Interviewer: How does a minibinder grip a site that is part loop, with exposed backbone and greasy methionines, and part helix, with hydrophobic side chains set among charges? That is the problem on this bacterial addiction module antidote protein of the HigA family.

The target is: MQMNNPAHPGRIVRQECLDAFGLSVAEAAKALGVTRQALNNVVSGRSAITPEMAVRLSKAVGNDPDFWLRLQRQYDLAQVLKNASRIKVARLKRPVRDSEVAR

The starting binder is: SAIEALAAVLKKHPDDLTDEFVRALRKQVRKLRKGGLSEEEREEVLEKALRALDKEFEANEKKKGTKAGKKTEKILDRIQFLIAQIAWGPQ

Predicted structure:
């Protein structure tokens, strides 16, 4: 099921990877092996959780990398779906092959 | 069942969404993950819990920018994280 109003993944990262451990952004960035700017961009919502960041979060905090990517997917899809009616794409039709018709 | 206990917990009034509530929910989520869920039970829990959570996020949007709204937002974020561990965690 797709959420309509999922939390921005950056808030969850701040809460579970920083606040829960009593870490500043600088301290958490060092623990994750990334720059302070890179982590700040993720927790502020300016950058997505990339596959590499998902692996780093998995090792440092837990859950598998796919879990962290699914948090991001839920948010990204929810944003697009808010205006999905403006995306106009017709369903493609699968051609009927002669061998399937002859039966 | 543990699924029914989780659903009942998620029906609490927004003012009852406290740090203590989140800690109790975390304990129940851990039990559900250890006990295993059938695919059908997992889908049922996900649908009910995520619908309730969506409504709570929507209701809290009216309080955006206030201290109360930010407090509730943090609690809802934690609840989403816990529910996601059932929905998207290892089978």
């Amino acid at each position: 099921m797709q959420m309509n109003n999922p939390a921005h993944p950056g808030r969850i990262v701040r809460q579970e990877c920083l606040d829960a451990f009593g870490l500043s952004v600088a301290e958490a960035a060092k623990a994750l092996g990334v720059t302070r700017q890179a982590l700040n961009n993720v927790v502020s919502g300016r950058s997505a959780i990339t596959p590499e960041m998902a692996v780093r979060l998995s090792k440092a905090v837990g859950n598998d990398p796919d879990f962290w990517l699914r948090l991001q997917r839920q948010y990204d899809l929810a944003q697009v779906l808010k205006n999905a009616s403006r995306i106009k794409v017709a369903r493609l039709k699968r051609p009927v092959r002669d061998s399937e018709v002859a039966r | 069942s543990a699924i029914e206990a989780l659903a009942a917990v998620l029906k609490k009034h927004p003012d009852d969404l406290t740090d203590e509530f989140v800690r109790a929910l975390r304990k129940q989520v851990r039990k559900l993950r250890k006990g295993g869920l059938s695919e059908e039970e997992r889908e049922e829990v996900l649908e009910k819990a995520l619908r309730a959570l969506d409504k709570e996020f929507e209701a809290n949007e009216k309080k955006k920018g206030t201290k109360a709204g930010k407090k509730t937002e943090k609690i809802l974020d934690r609840i989403q994280f816990l529910i996601a561990q059932i929905a998207w965690g290892p089978q």

Designer: The binder meets the target's N-terminal loop mainly with helix 3, and its helical face with helix 4. All structures and binding outcomes here are computed predictions, not measurements. Every swap is in the binder, and each mutant is compared with the working design, the best so far.

Interviewer: Is the Arg26Lys + Asp54His + Gln80Leu mutant a better binder than the start?

Designer: No, it is predicted to be poorer, so the start stays. Lys26, on helix 2, loses the salt bridge to target Glu16. His54 gives up hydrogen bonds to the target backbone at Asn4 and Asn5, and Leu80 cannot make glutamine's bond to the backbone of target Ala7. Any of these polar losses could contribute.

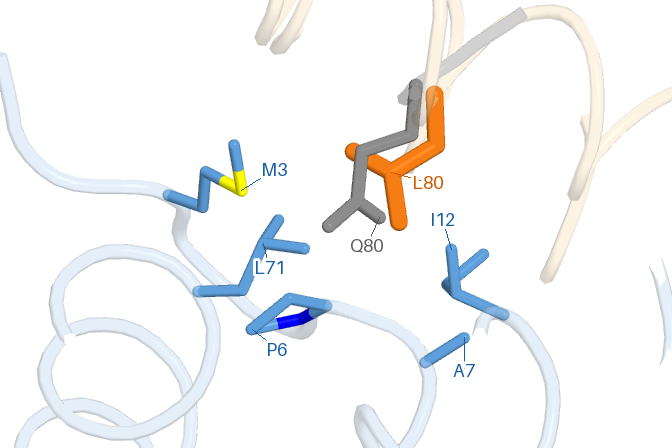
Gln80Leu near target Met3, Pro6 and Ala7, with the old side chain gray, the new one orange and target residues blue. Only one of the repeated predictions is pictured each time, with dashes for its possible hydrogen bonds; a bond that most other predictions lack is treated as absent in the text.

Interviewer: Does Glu73Arg + Asp77Ser bind less or more avidly?

Designer: More avidly, by prediction, and it becomes the working design. Both helix 4 positions lose salt bridges to target Arg11, and Arg73 even puts a like charge beside it. However, binder Lys74 gains a backbone hydrogen bond with target Gln15, and binder Arg78 pairs with target Glu16. Perhaps the helix settles better overall.

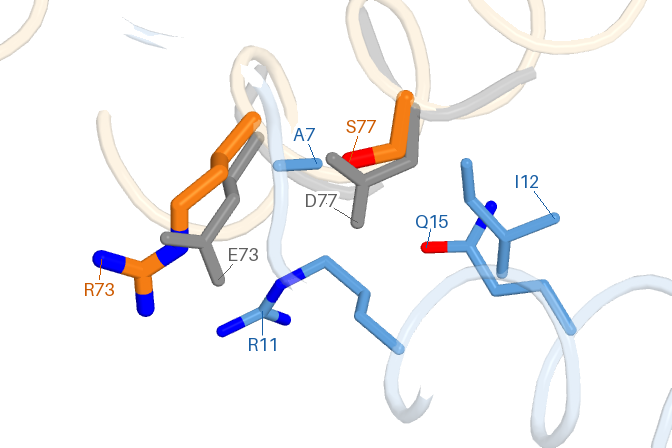
Glu73Arg + Asp77Ser beside target Arg11 and Gln15.

Interviewer: Weaker or stronger: the binder with Arg73Lys + Ser77Asp?

Designer: Neither, in the model, so the working design stands. Asp77 restores the salt bridge to target Arg11 and Lys73 keeps a positive charge nearby, while binder Lys74 stops resting against target Gln15. The restored pairing brings no net gain in this combination.

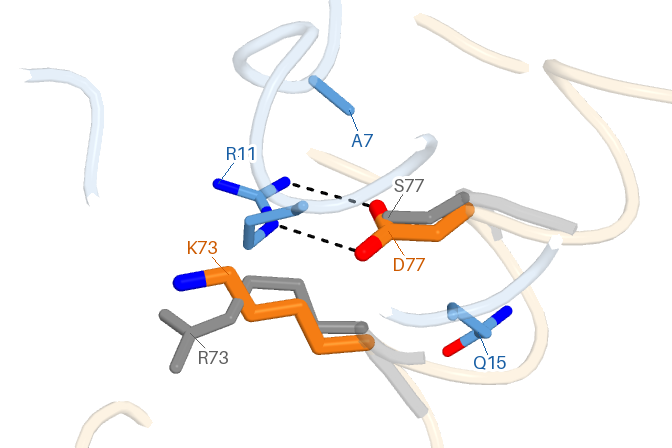
Arg73Lys + Ser77Asp with target Ala7, Arg11 and Gln15.

Interviewer: Does Glu47Ile + Phe57Tyr make a better binder?

Designer: No, a far poorer one is predicted. On helix 3, position 47 only grazes target Met1 either way. Tyr57 keeps phenylalanine's loop contacts and adds target Pro6, while target Glu16 switches partners from binder Arg78 to Arg26. The contacts do not explain so large a drop.

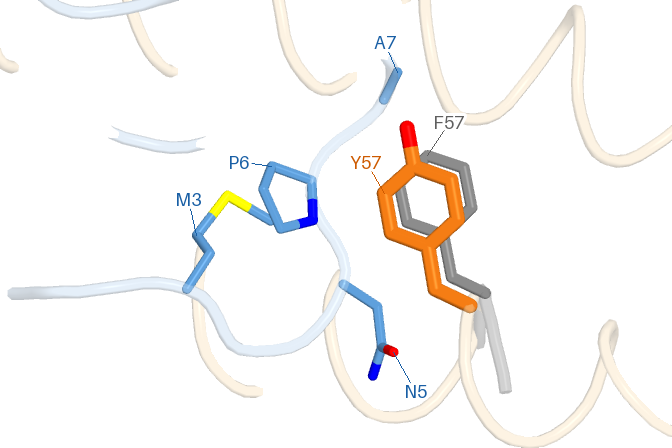
Phe57Tyr against target Met3, Asn5, Pro6 and Ala7.

Interviewer: Does Ala84Tyr bind less or more avidly?

Designer: About equally, as computed, so alanine stays. Alanine touches target Phe67, and tyrosine also reaches target Met3 and Leu71. There seems to be room for a ring on this part of helix 4, but no reward for it.

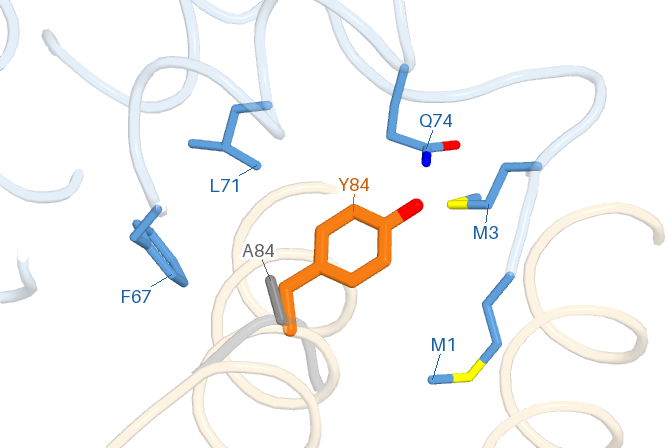
Ala84Tyr among target Met3, Phe67 and Leu71.

Interviewer: Weaker or stronger with Arg51Lys + Arg73Glu + Ser77Glu?

Designer: Much weaker, the prediction says. Glu77 forms a salt bridge with target Arg11 and a hydrogen bond to target Gln15, and Lys51 meets target Met1. But Glu73 has no lasting contact, binder Arg78 loses target Glu16, and binder Trp88 leaves target Phe67. As in the start, acids at both 73 and 77 appear unfavorable despite the nearby arginine.

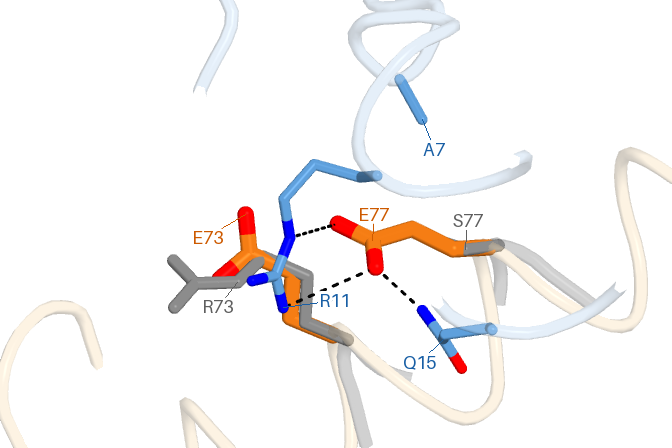
Arg73Glu + Ser77Glu near target Arg11 and Gln15.

Interviewer: Is the Ser77Ile version a better binder than the working design?

Designer: Yes, it is predicted to be better, and it is carried forward. Serine touches only target Arg11, whereas isoleucine lies against target Ala7, Arg11, Ile12 and Gln15. This lone swap earns the credit, and suggests that the patch suits a branched hydrophobic side chain, which can cover even the carbon stems of polar residues.

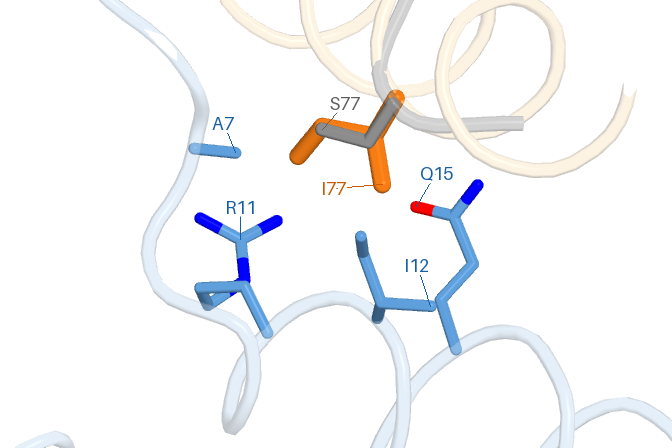
Ser77Ile with target Ala7, Arg11, Ile12 and Gln15.

Interviewer: Does Thr18Ser + Phe57Arg + Lys74Arg bind less or more avidly?

Designer: Less avidly, in the model. Binder loop position 18 has no stable contact either way, and Arg74 adds a salt bridge to target Asp19. Phe57 leans on target Met3, but Arg57 merely brushes that loop, so losing the ring is a plausible cost.

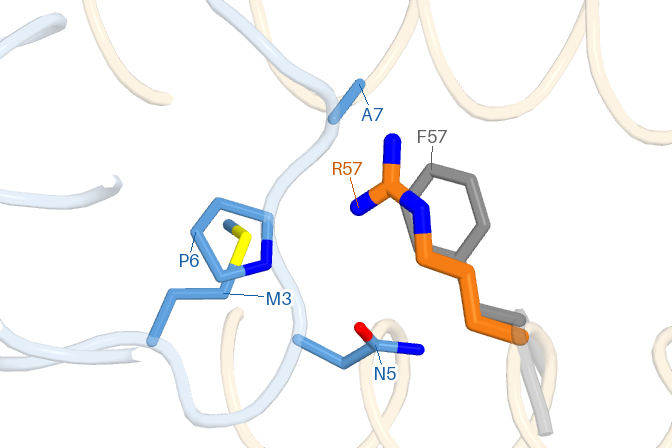
Phe57Arg beside target Met3, Asn5, Pro6 and Ala7.

Interviewer: Weaker or stronger: Asp54Phe + Arg73Lys?

Designer: Far weaker, by prediction. Phe54 still touches target Asn4 and Asn5 but cannot hydrogen-bond to their backbone, and binder positions 53, 54 and 57 all lose target Met3. Lys73 makes no lasting contact. Since it also appears in an earlier neutral mutant, suspicion falls mainly on position 54.

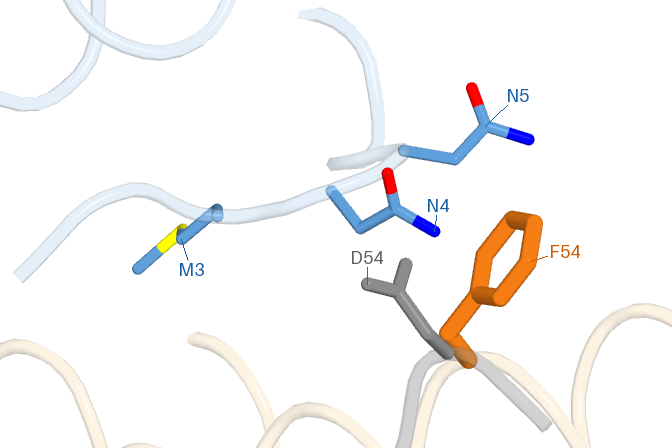
Asp54Phe against target Met3, Asn4 and Asn5.

Interviewer: Does Arg51Lys alone give a better binder?

Designer: No, the two are computed to be on par, and the working design is unchanged. Neither side chain holds on to the target from this helix 3 position, and the charge is the same.

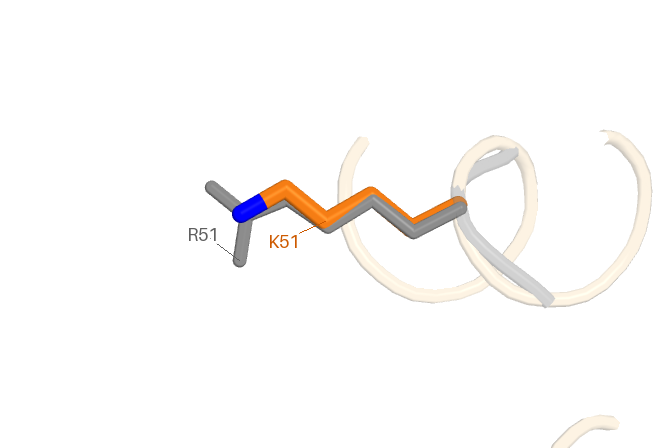
Arg51Lys, with no target residue close enough to draw.

Interviewer: Does Leu50Ala + Arg51Lys + Leu53Tyr bind less or more avidly?

Designer: More avidly, as modelled, and all three swaps enter the working design. Tyr53 keeps leucine's contact with target Met3 and adds a hydrogen bond to the backbone of target Asn5. The smaller Ala50 still touches target Met1 and Met3. Binder Glu47 gains a bond to the backbone of target Met1, and binder Asp54 another to target Asn5. Lys51 is neutral alone, so the other swaps probably improve the fit, though their shares cannot be separated.

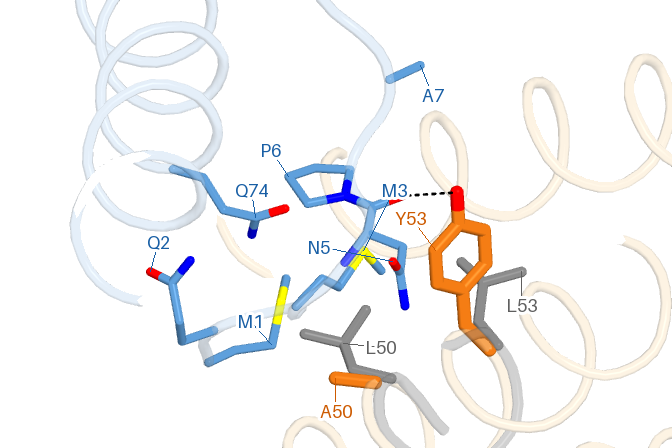
Leu50Ala + Leu53Tyr along target Met1, Met3 and Asn5.

Interviewer: Weaker or stronger with Phe57Leu + Arg73Phe + Gln80Asp?

Designer: Weaker, by prediction. Leu57 still meets target Asn5, and Phe73 rests on target Arg11. Asp80 keeps the bond to the backbone of target Ala7 but loses target Pro6 and Ile12, while binder Tyr53 lets go of target Asn5. A shorter, charged residue may suit the nonpolar surroundings of position 80 poorly, though that swap is not isolated.

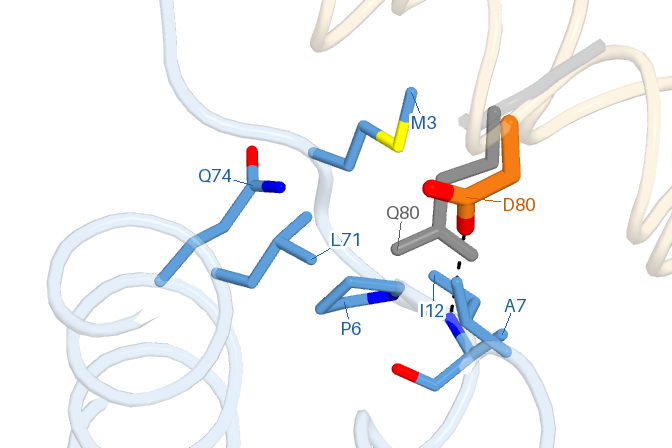
Gln80Asp among target Met3, Pro6, Ala7 and Ile12.

Interviewer: Is Asp54Ser + Gln85Asp + Trp88Gln a better binder?

Designer: No, it is predicted to be far poorer. Ser54 loses the hydrogen bonds to target Asn4 and Asn5, and Asp85 loses the one to target Asn63. Tryptophan at 88 spans target Met1, Arg70, Leu71 and Gln74, whereas glutamine reaches only target Phe67. Smaller side chains seem to loosen both halves of the interface at once.

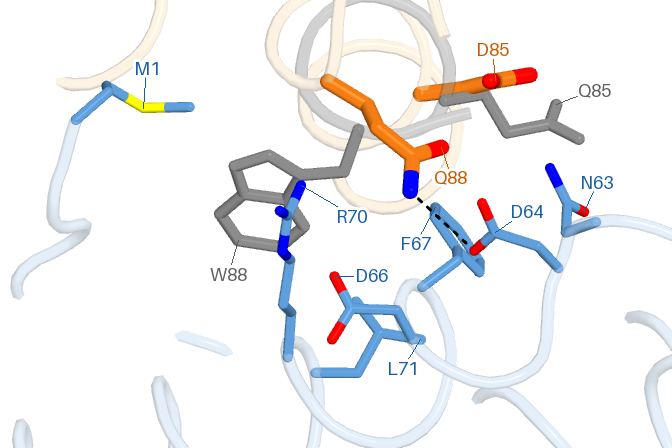
Gln85Asp + Trp88Gln near target Asn63, Phe67, Arg70 and Leu71.

Interviewer: Does Glu58His + Ala84Phe bind less or more avidly?

Designer: Less avidly, as computed. His58 drops a hydrogen bond to target Asn5. Phe84 reaches beyond target Phe67 to Met1, Met3, Leu71 and Gln74, but binder Trp88 loses target Leu71 and binder Leu46 loses target Met1. Given that tyrosine at 84 is tolerated in an earlier design, bulk alone is a doubtful explanation, and the lost bond may matter.

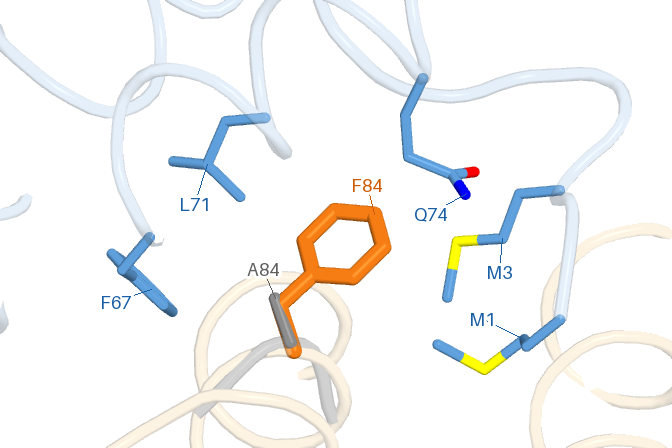
Ala84Phe among target Met1, Met3, Phe67, Leu71 and Gln74.

Interviewer: Weaker or stronger: the binder with Ile77Asp + Trp88Tyr?

Designer: Weaker, in the model. Asp77 trades contact with target Ile12 and Gln15 for a salt bridge to target Arg11. Tyr88 keeps target Met1 and Arg70 but falls short of Leu71 and Gln74. Both swaps shed nonpolar surface, and either could be responsible.

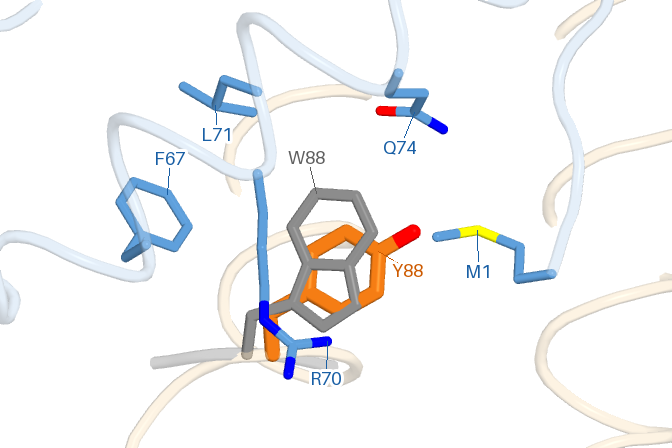
Trp88Tyr with target Met1, Arg70, Leu71 and Gln74.

Interviewer: Is the Ile83Trp version a better binder?

Designer: No, they are predicted to be on par, so isoleucine stays. Either residue touches target Met1 and Met3 from helix 4. Binder Trp88 gains target Phe67 while binder Glu47 and Ala50 lose target Met1, changes that may cancel.

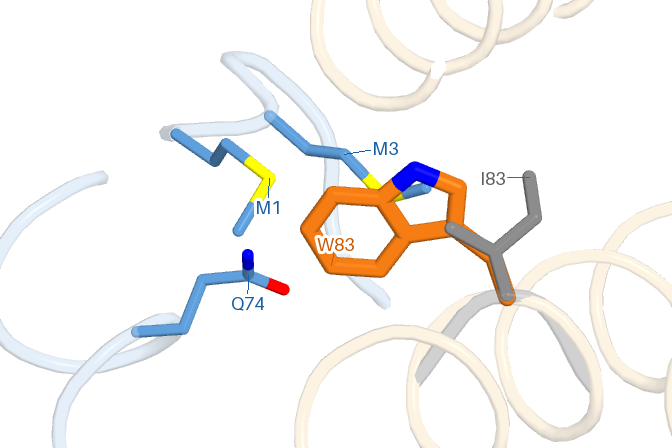
Ile83Trp beside target Met1, Met3 and Gln74.

Interviewer: Which design ranks highest overall?

Designer: The one carrying Leu50Ala + Arg51Lys + Leu53Tyr + Glu73Arg + Asp77Ile relative to the start. It is predicted to bind far better than the start, and its interface is modelled with confidence.

Its sequence is: SAIEALAAVLKKHPDDLTDEFVRALRKQVRKLRKGGLSEEEREEVLEKAAKAYDKEFEANEKKKGTKAGKKTRKILIRIQFLIAQIAWGPQ

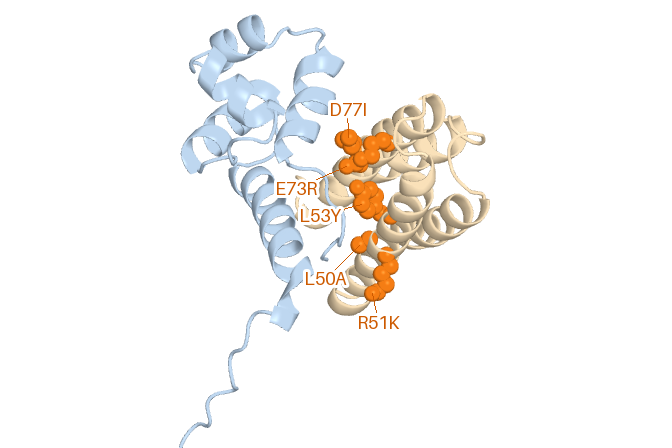
The whole final complex, with the target pale blue, the binder pale orange and side chains that differ from the start as orange spheres.

Interviewer: So what does this target want from a binder?

Designer: Along the target's loop, the predictions favor side chains that hydrogen-bond to exposed backbone: binder Asp54, Tyr53 and Gln80, supported by Glu47. Binder Ala50 and Ile83 lie against the methionines, while Phe57 and Glu58 meet target Asn5.

On the helical face, they favor hydrophobic cover: a branched Ile77 over target Ile12, Phe81 against target Ile12 and Phe67, and a broad Trp88 across target Arg70, Leu71 and Gln74. Binder Arg78 and Gln85 add polar links to target Glu16 and Asn63, respectively.

They disfavor acids at both 73 and 77, and replacements of binder Asp54, Phe57, Gln80 or Trp88, although that evidence comes entirely from combined swaps. Larger rings at 83 or 84 bring no predicted gain, and an added salt bridge is no assurance of one.